Scientist: The target is a DUF1493 family protein from Burkholderiaceae.

Target sequence: MTDATLAAVTAFIRQSTGLPEGQRISRTDSLERDLDLTGDEAFDFMEEFLTHFGIERGDYAFQRYFCEEGFSLLEILAMPFSRKLRLKYEKMPLTVGMLERAIESGAWETP

Starting minibinder: SEAEEVARTADLMIHGLQRYAKRNRGNSRRRDLALLFVEQIQQDPEAFIAAIDRVLGRRLRGQ

Predicted structure:
């Protein structure tokens, strides 16, 4: 992966989310945990990203990386007692590096 | 191992509670309660889970 690809991804993230130029964006940053990109905003971001860079969706599935809605307090407290809830909440992180890889390969590939 | 499972579950709960607090930042009662739970889990996750199990366990297992 090249610095030019990272720069393109970084610029797109900043334009789409309004992150300030002073906030560094690292290849290892998670969109959700590190860049606070969640919910409908994350859904829209990924749709725009894939379209803008002409990336084939491949096996891309939003629900693999992001929760559709926030969990209720009771659901969170139930996690120790429900494997189903833990599995539903346990998402694969989607990193800036994965966005870079998708640009360079032209298609989304689950890691 | 069982210890790794507890740590992983605690991590999920903490992350979920932090997001819950953020969604409820305009409701101080809900936000403060969620952040209190985060602190208690961080201090002793097994004790927190045991306490929840004792009070609400049967009800929560239906989730």
């Amino acid at each position: 992966m090249t610095d030019a690809t990272l720069a393109a991804v970084t610029a797109f993230i900043r334009q789409s989310t309004g992150l300030p130029e002073g906030q560094r964006i690292s290849r290892t940053d998670s969109l959700e945990r590190d860049l606070d990109l969640t919910g409908d905003e994350a859904f829209d971001f990924m749709e725009e990203f894939l379209t803008h860079f002409g990336i084939e969706r491949g096996d891309y599935a939003f629900q693999r990386y992001f929760c559709e809605e926030g969990f209720s307090l009771l659901e969170i407290l139930a996690m120790p007692f429900s494997r189903k809830l833990r599995l539903k909440y346990e998402k694969m992180p989607l990193t800036v590096g994965m966005l870079e890889r998708a640009i360079e390969s032209g298609a989304w590939e689950t890691p | 191992s069982e210890a790794e499972e507890v740590a992983r579950t605690a991590d999920l709960m903490i992350h979920g509670l932090q997001r819950y607090a953020k969604r409820n930042r305009g409701n101080s009662r809900r936000r403060d309660l969620a952040l209190l739970f985060v602190e208690q889990i961080q201090q002793d996750p097994e004790a927190f889970i045991a306490a929840i199990d004792r009070v609400l366990g049967r009800r929560l297992r239906g989730q």

Colleague: Every structure and binding outcome here is a computed prediction, not a measurement.

Scientist: Does the binder's Leu12Val+Phe37His variant lose predicted affinity?

Colleague: Yes, a great deal. In the starting design, Leu12 in helix 1 rests against target Arg86, Tyr89 and Glu90, and Phe37 in helix 2 against target Leu73 and Leu77. The candidate has no reliable pose, but a shorter side chain and a more polar ring plausibly weaken that packing.

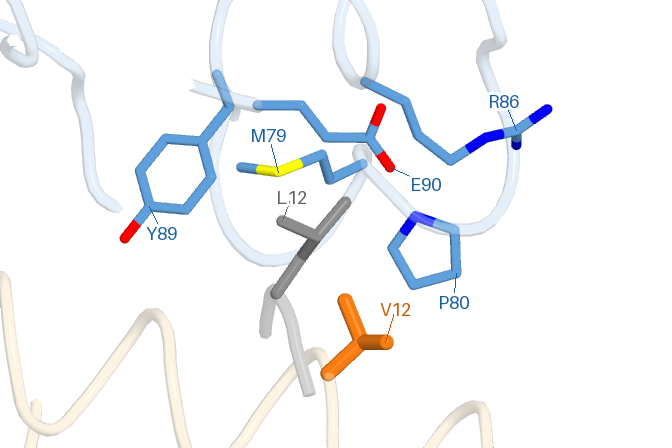
Binder Leu12Val near target Arg86, Tyr89 and Glu90, with the old side chain gray, the new one orange and target residues blue. These views use one predicted model apiece and draw its polar contacts as dashes; some don't hold up in repeat predictions, and the text doesn't count them.

Scientist: Does His15Lys+Gln63Glu give better predicted affinity than the running best, still our starting design?

Colleague: No, poorer. His15 hydrogen-bonds to target Tyr89 and lies against Arg33, while the terminal Gln63 only grazes target Ala78. The new arrangement is uncertain, though lysine might be repelled by that arginine.

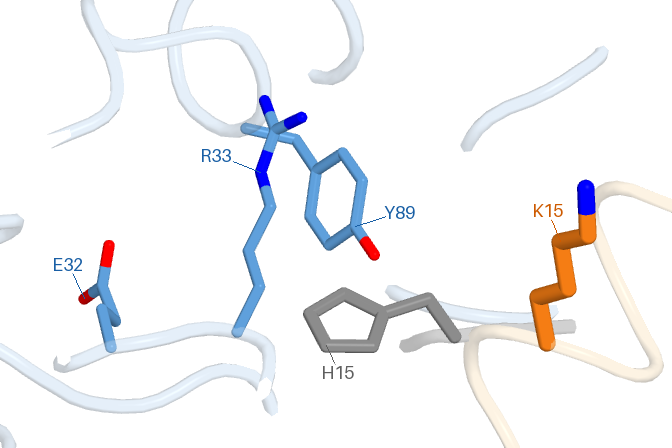
His15Lys near target Glu32, Arg33 and Tyr89.

Scientist: Is Arg8His+Met13Phe an improvement or a regression in modelled binding?

Colleague: A regression. Arg8 hardly reaches target Glu90, whereas Met13 nestles among target Leu77, Met79 and Pro80. A rigid ring may fit there less well than flexible methionine, but no dependable pose shows it.

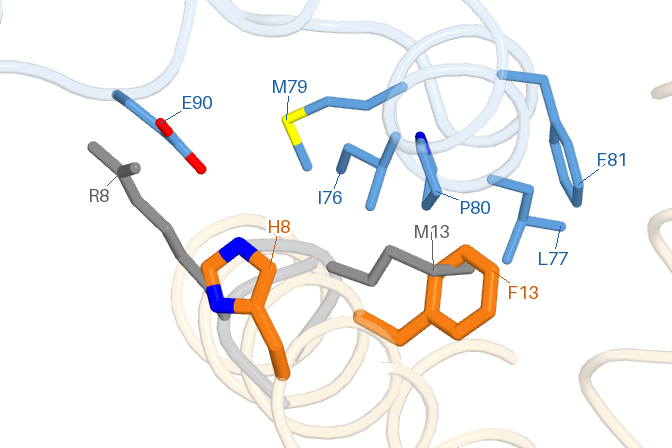
Met13Phe and Arg8His with target Leu77, Met79, Pro80 and Glu90.

Scientist: Briefly: Met13Arg+Ile49Leu+Arg61Ile and predicted binding?

Colleague: They impair it severely, leaving no convincing pose. Ile49 in helix 3 and Arg61 in helix 4 both touch target Phe81 beforehand. I suspect the charge introduced into Met13's hydrophobic surroundings, though the replacements cannot be separated.

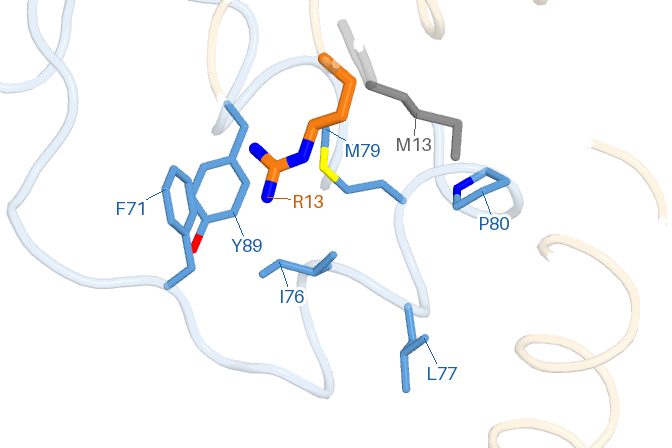
Met13Arg near target Leu77, Met79 and Pro80.

Scientist: Rate His15Tyr+Ile49Phe: helps, hurts, or neutral?

Colleague: It helps predicted binding and becomes the running best. Tyr15 trades histidine's bond to target Tyr89 for one to Glu32 and lies against Arg33 and Phe71. Phe49 keeps target Pro80 but leaves Phe81. A larger ring with a hydroxyl seems suited to the charged Glu32 and Arg33 surface, although either replacement could supply the gain.

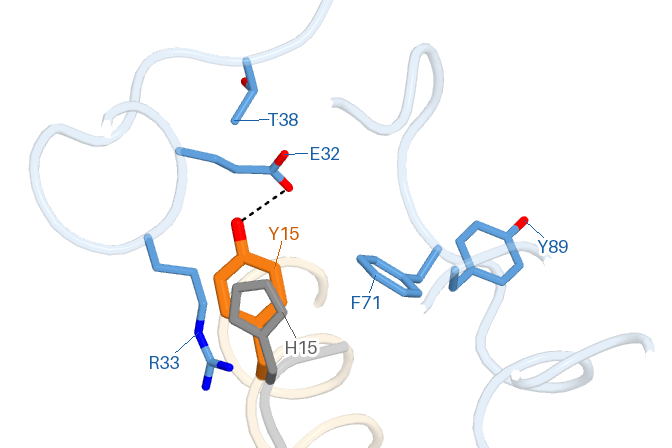
His15Tyr with target Glu32, Arg33, Phe71 and Tyr89.

Scientist: Tell me whether Leu12Ile+Tyr15Phe+Phe37Leu gains or loses affinity.

Colleague: It loses predicted affinity. Without the hydroxyl, Phe15 cannot hydrogen-bond to target Glu32 and retains only Arg33. Ile12 lets go of target Arg86, and the smaller Leu37 just brushes target Leu73 and Leu77. Each loss may contribute.

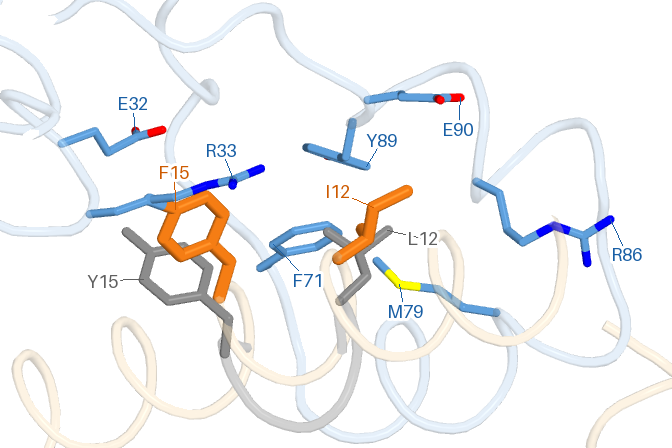
Leu12Ile and Tyr15Phe with target Glu32, Arg33, Met79 and Arg86.

Scientist: Does Leu12Ile+Gly16Ser+Phe48Val lose predicted affinity?

Colleague: Yes, heavily. Ile12 keeps only target Met79, and Val48 cannot reach target Leu77 as phenylalanine does. Ser16 meets target Ile76, which glycine scarcely touches, but that apparently falls short of compensating. Binder Asp11 also loses its salt bridge to target Arg33.

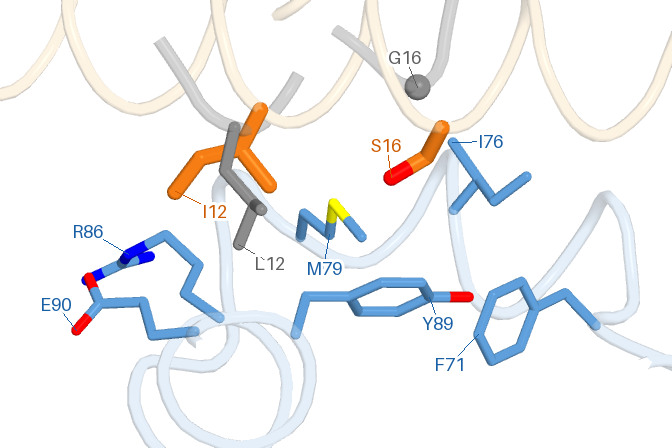
Leu12Ile and Gly16Ser with target Ile76, Met79, Arg86 and Tyr89.

Scientist: Does Thr9Tyr+Tyr15Lys+Arg61Lys give better predicted affinity than the running best?

Colleague: No, far poorer, with no trustworthy pose. Thr9 sits against target Met79, Pro80 and Arg86, where tyrosine may be too bulky, and Arg61 against target Phe81. Lys15 again risks placing a positive charge beside target Arg33.

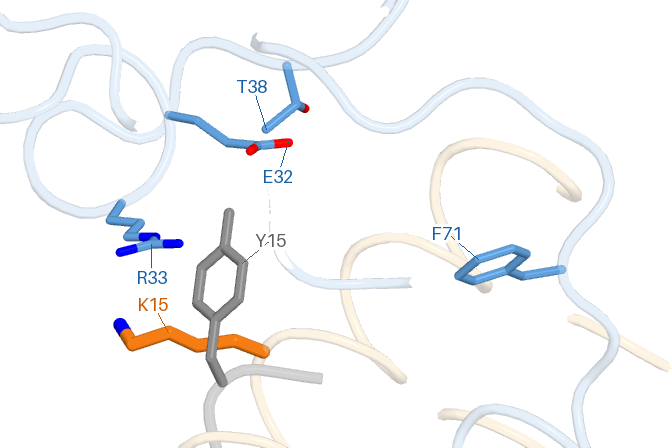
Tyr15Lys near target Glu32, Arg33 and Phe71.

Scientist: In modelled binding, is Gly16Leu+Asp53Arg+Leu56Phe an improvement or a regression?

Colleague: A large improvement, and the new running best. Glycine has no side chain, while Leu16 reaches target Phe71, Ile76, Met79 and Tyr89. Leu56 has no lasting contact, while Phe56 covers target Leu74, Leu77, Ala78 and Phe81. Arg53 touches that Phe81 just as aspartate does, and binder Arg19 and Arg23 gain salt bridges to target Glu69. Burying both hydrophobic patches is the likeliest explanation, though no replacement is tested alone.

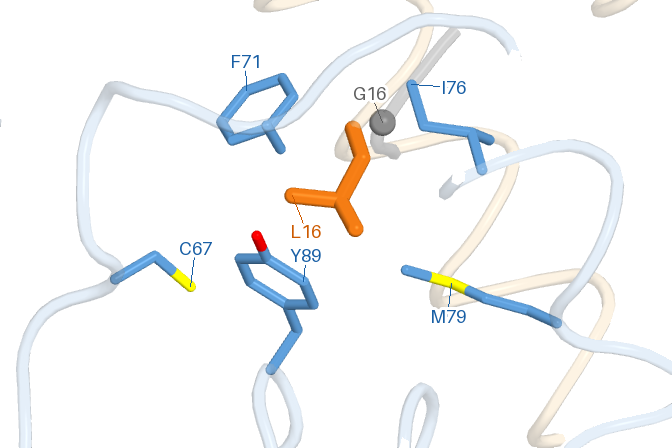
Gly16Leu among target Phe71, Ile76, Met79 and Tyr89.

Scientist: Briefly: Asp11Leu+Tyr15Arg+Leu17Met and predicted binding?

Colleague: They impair it greatly. Leu11 forfeits the salt bridge to target Arg33, and Arg15 puts a like charge beside that same residue while dropping the hydrogen bond to target Glu32. Met17 adds target Leu77 to its Ile76 contact, seemingly too little to offset the electrostatic cost.

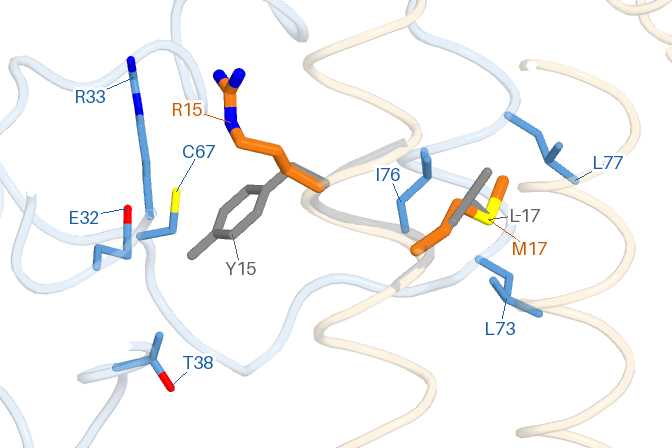
Tyr15Arg and Leu17Met with target Glu32, Arg33, Ile76 and Leu77.

Scientist: Rate Thr9Gln+Leu12Lys+Phe56Tyr: helps, hurts, or neutral?

Colleague: It hurts predicted binding badly, and the pose is unresolved. Gln9 lengthens a side chain next to target Pro80, Lys12 brings charge toward target Met79 and Arg86, and Tyr56 adds a hydroxyl at a hydrophobic patch. Any of these could be costly.

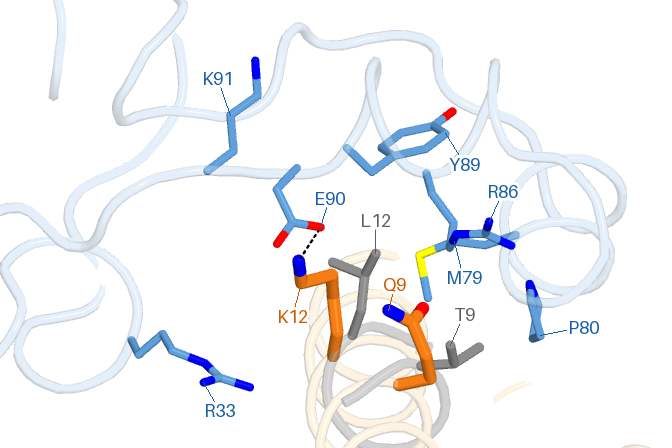
Leu12Lys and Thr9Gln near target Met79, Pro80, Arg86 and Tyr89.

Scientist: Tell me whether Leu16Phe+Tyr20Phe+Phe49Leu gains or loses affinity.

Colleague: It loses much of its predicted affinity. Phe16 keeps leucine's partners and adds target Cys67, while Phe20 stays on target Leu73 and Leu49 on target Pro80. Those contacts explain little. The larger ring may shift helix 1, since binder Leu12 leaves target Tyr89 and binder Arg23 loses target Glu69.

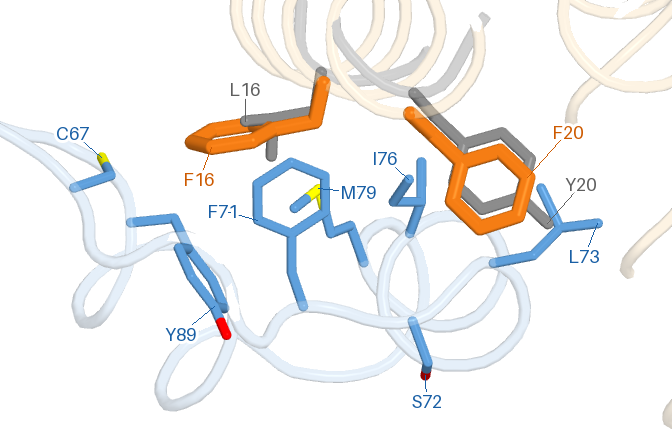
Leu16Phe and Tyr20Phe with target Cys67, Phe71, Leu73 and Tyr89.

Scientist: Does Asp11Glu+Phe48Leu lose predicted affinity?

Colleague: Yes, it does. Glu11 preserves the salt bridge to target Arg33, but Leu48 no longer holds target Leu77. Valine loses that contact too, suggesting that position 48 needs the ring's reach.

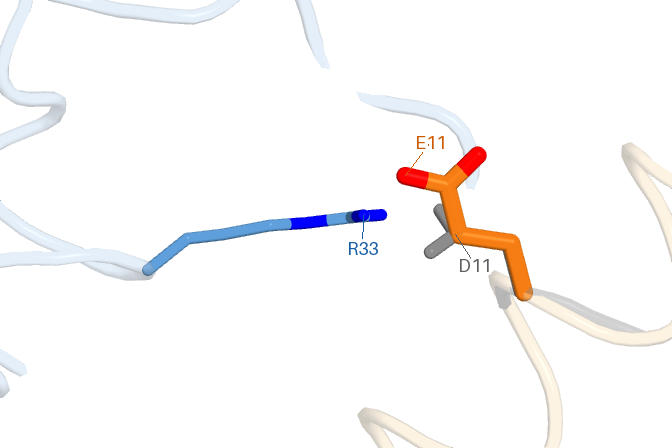
Asp11Glu beside target Arg33.

Scientist: Does Arg8Glu+Lys22Gln+Phe56Val give better predicted affinity than the running best?

Colleague: No, poorer. Val56 withdraws from the target patch spanning Leu74 to Phe81, and neutral Gln22 gives up the salt bridge to target Asp36. Both probably matter more than Arg8's faint contact with target Glu90, which also disappears.

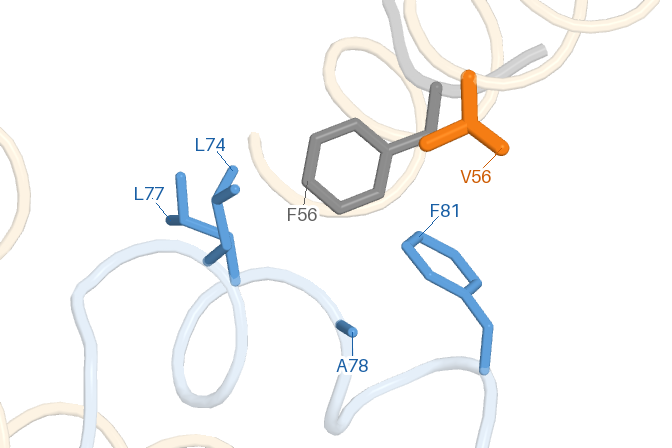
Phe56Val near target Leu74, Leu77, Ala78 and Phe81.

Scientist: Is Arg19Lys+Leu33Met+Arg53Trp an improvement or a regression in modelled binding?

Colleague: A large regression. Arg19 pairs with target Glu32 and Glu69, while Lys19 pairs with neither and lies against target Cys67 and Phe71. Arginine's broad guanidinium group may be needed to span those acids. Met33 meets target Leu73 more fully and Trp53 retains target Phe81, but the salt bridges from binder Asp11 and Arg23 vanish too.

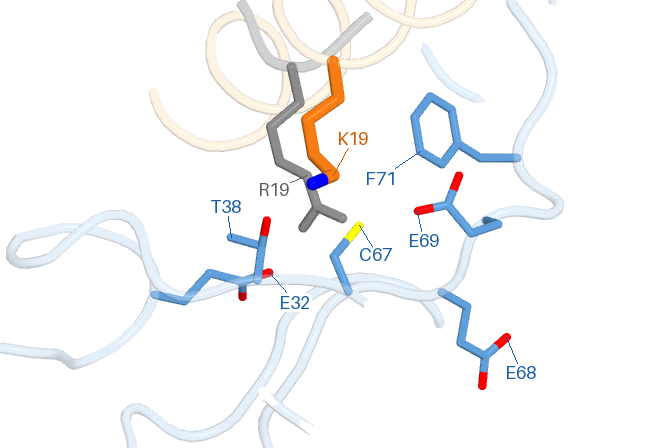
Arg19Lys with target Glu32, Cys67, Glu69 and Phe71.

Scientist: Briefly: Glu5Trp+Leu33Val and predicted binding?

Colleague: No clear effect, so the running best stays. Trp5 exchanges a salt bridge with target Arg86 for packing against Pro80 and Arg86, perhaps an even trade. Val33, like leucine, only skims target Leu73. Binder Arg23 loses target Glu69 without an evident net penalty.

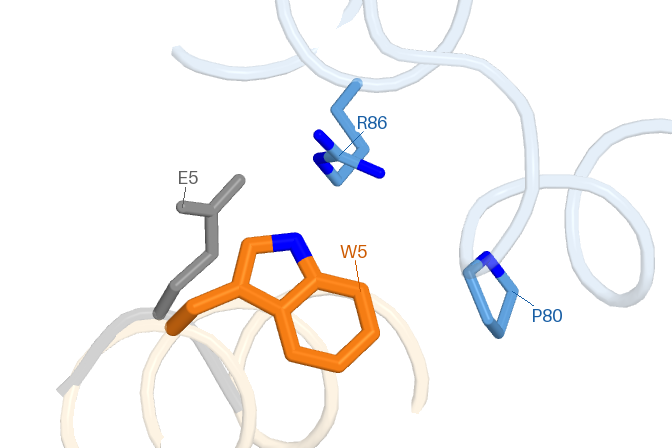
Glu5Trp beside target Pro80 and Arg86.

Scientist: Rate Leu12Tyr+Leu16Met+Phe56Glu: helps, hurts, or neutral?

Colleague: It hurts predicted binding considerably. Met16 keeps leucine's partners, but Tyr12 leaves target Met79, Arg86 and Tyr89 for Glu90 and Lys91, hydrogen-bonding to the latter's backbone. Charged Glu56 abandons its hydrophobic patch. The new bond probably cannot repay so much lost packing.

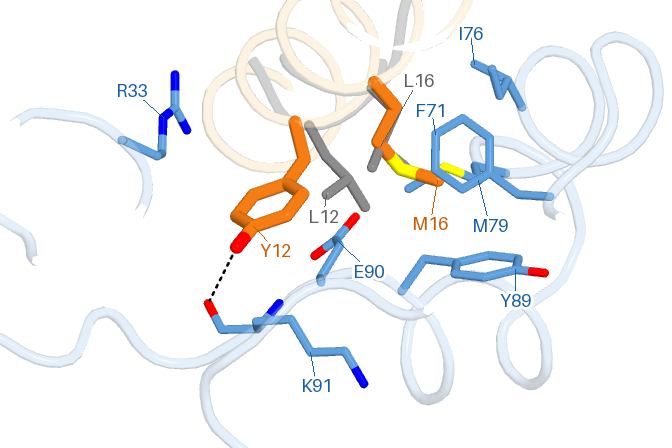
Leu16Met and Leu12Tyr with target Met79, Tyr89, Glu90 and Lys91.

Scientist: Tell me whether Tyr15His+Leu16Tyr+Phe49Ile gains or loses affinity.

Colleague: It loses predicted affinity by a wide margin. His15 keeps the bond to target Glu32, Ile49 keeps target Pro80, and Tyr16 even adds target Cys67 and a hydrogen bond to the Tyr89 backbone. However, binder Ile52 and Arg53 come off target Phe81. A ring at 16 may disturb the fit, but the contacts leave the cause open.

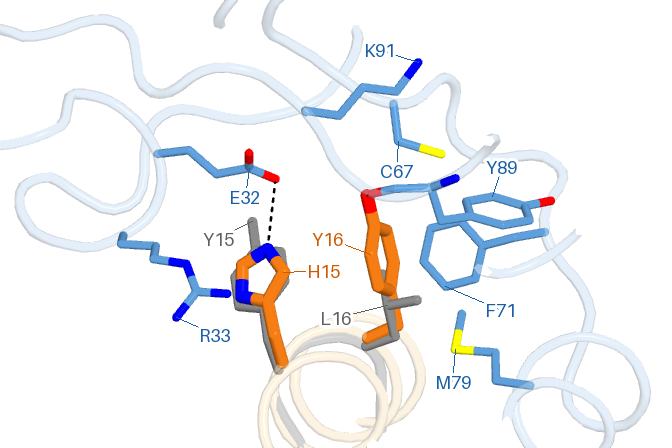
Leu16Tyr and Tyr15His with target Glu32, Arg33, Cys67 and Tyr89.

Scientist: Does Leu12Phe+Leu33Trp lose predicted affinity?

Colleague: Yes, sharply. Phe12 swaps target Arg86 for Glu90, while Trp33 remains marginal at target Leu73. Binder Thr9, Met13 and Leu16 lose target Arg86, Met79 and Tyr89 respectively, as though the ring at 12 pries its neighbours away.

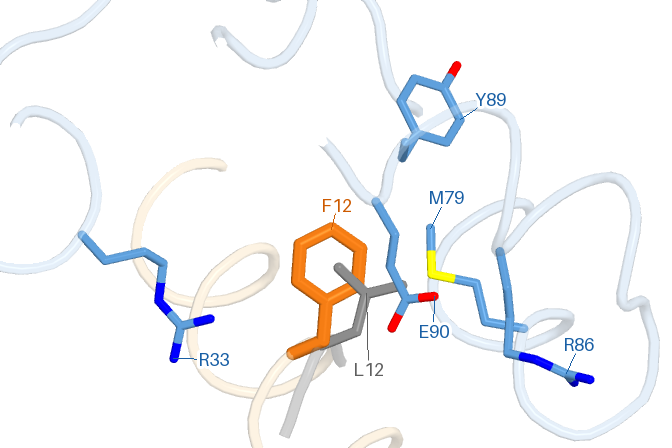
Leu12Phe with target Met79, Arg86, Tyr89 and Glu90.

Scientist: Which design comes out best overall?

Colleague: The one carrying His15Tyr+Gly16Leu+Ile49Phe+Asp53Arg+Leu56Phe. Its predicted binding is far better than the starting design's, and its interface is modelled with confidence.

Final sequence: SEAEEVARTADLMIYLLQRYAKRNRGNSRRRDLALLFVEQIQQDPEAFFAAIRRVFGRRLRGQ

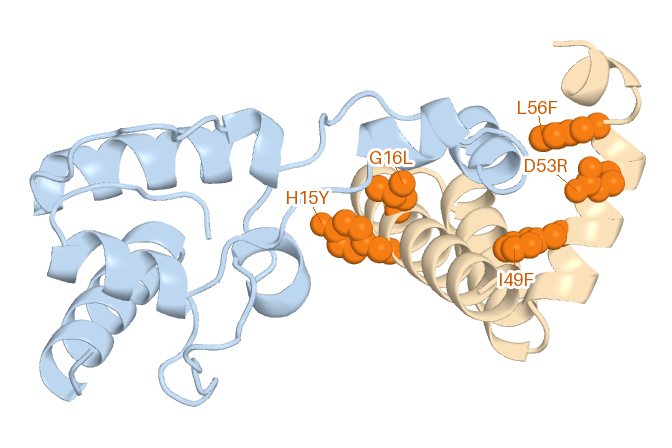
The final complex, with the target pale blue, the binder pale orange and side chains that differ from the start as orange spheres.

Scientist: What does this target want from a binder?

Colleague: The predictions favor a close-fitting hydrophobic centre, though the grouped replacements make each preference an inference. On binder helix 1, that means leucines at 12 and 16 and methionine at 13, covering target Phe71, Ile76, Met79, Pro80 and Tyr89. Phenylalanines at binder 37, 48, 49 and 56 cover the target's hydrophobic stretch from Leu73 to Phe81.

Around that centre, they favor complementary polar groups: binder Tyr15 for target Glu32, Arg19 for target Glu32 and Glu69, Lys22 for target Asp36, and an acid at binder 11 for target Arg33. Binder positions 5 and 33 look more tolerant.

They disfavor charge at binder 12, 13 or 56, positive charge at 15, rings at 12, 13 or 16, and smaller replacements for those phenylalanines. Extra contacts alone do not ensure better predicted binding, especially when neighbouring residues lose theirs.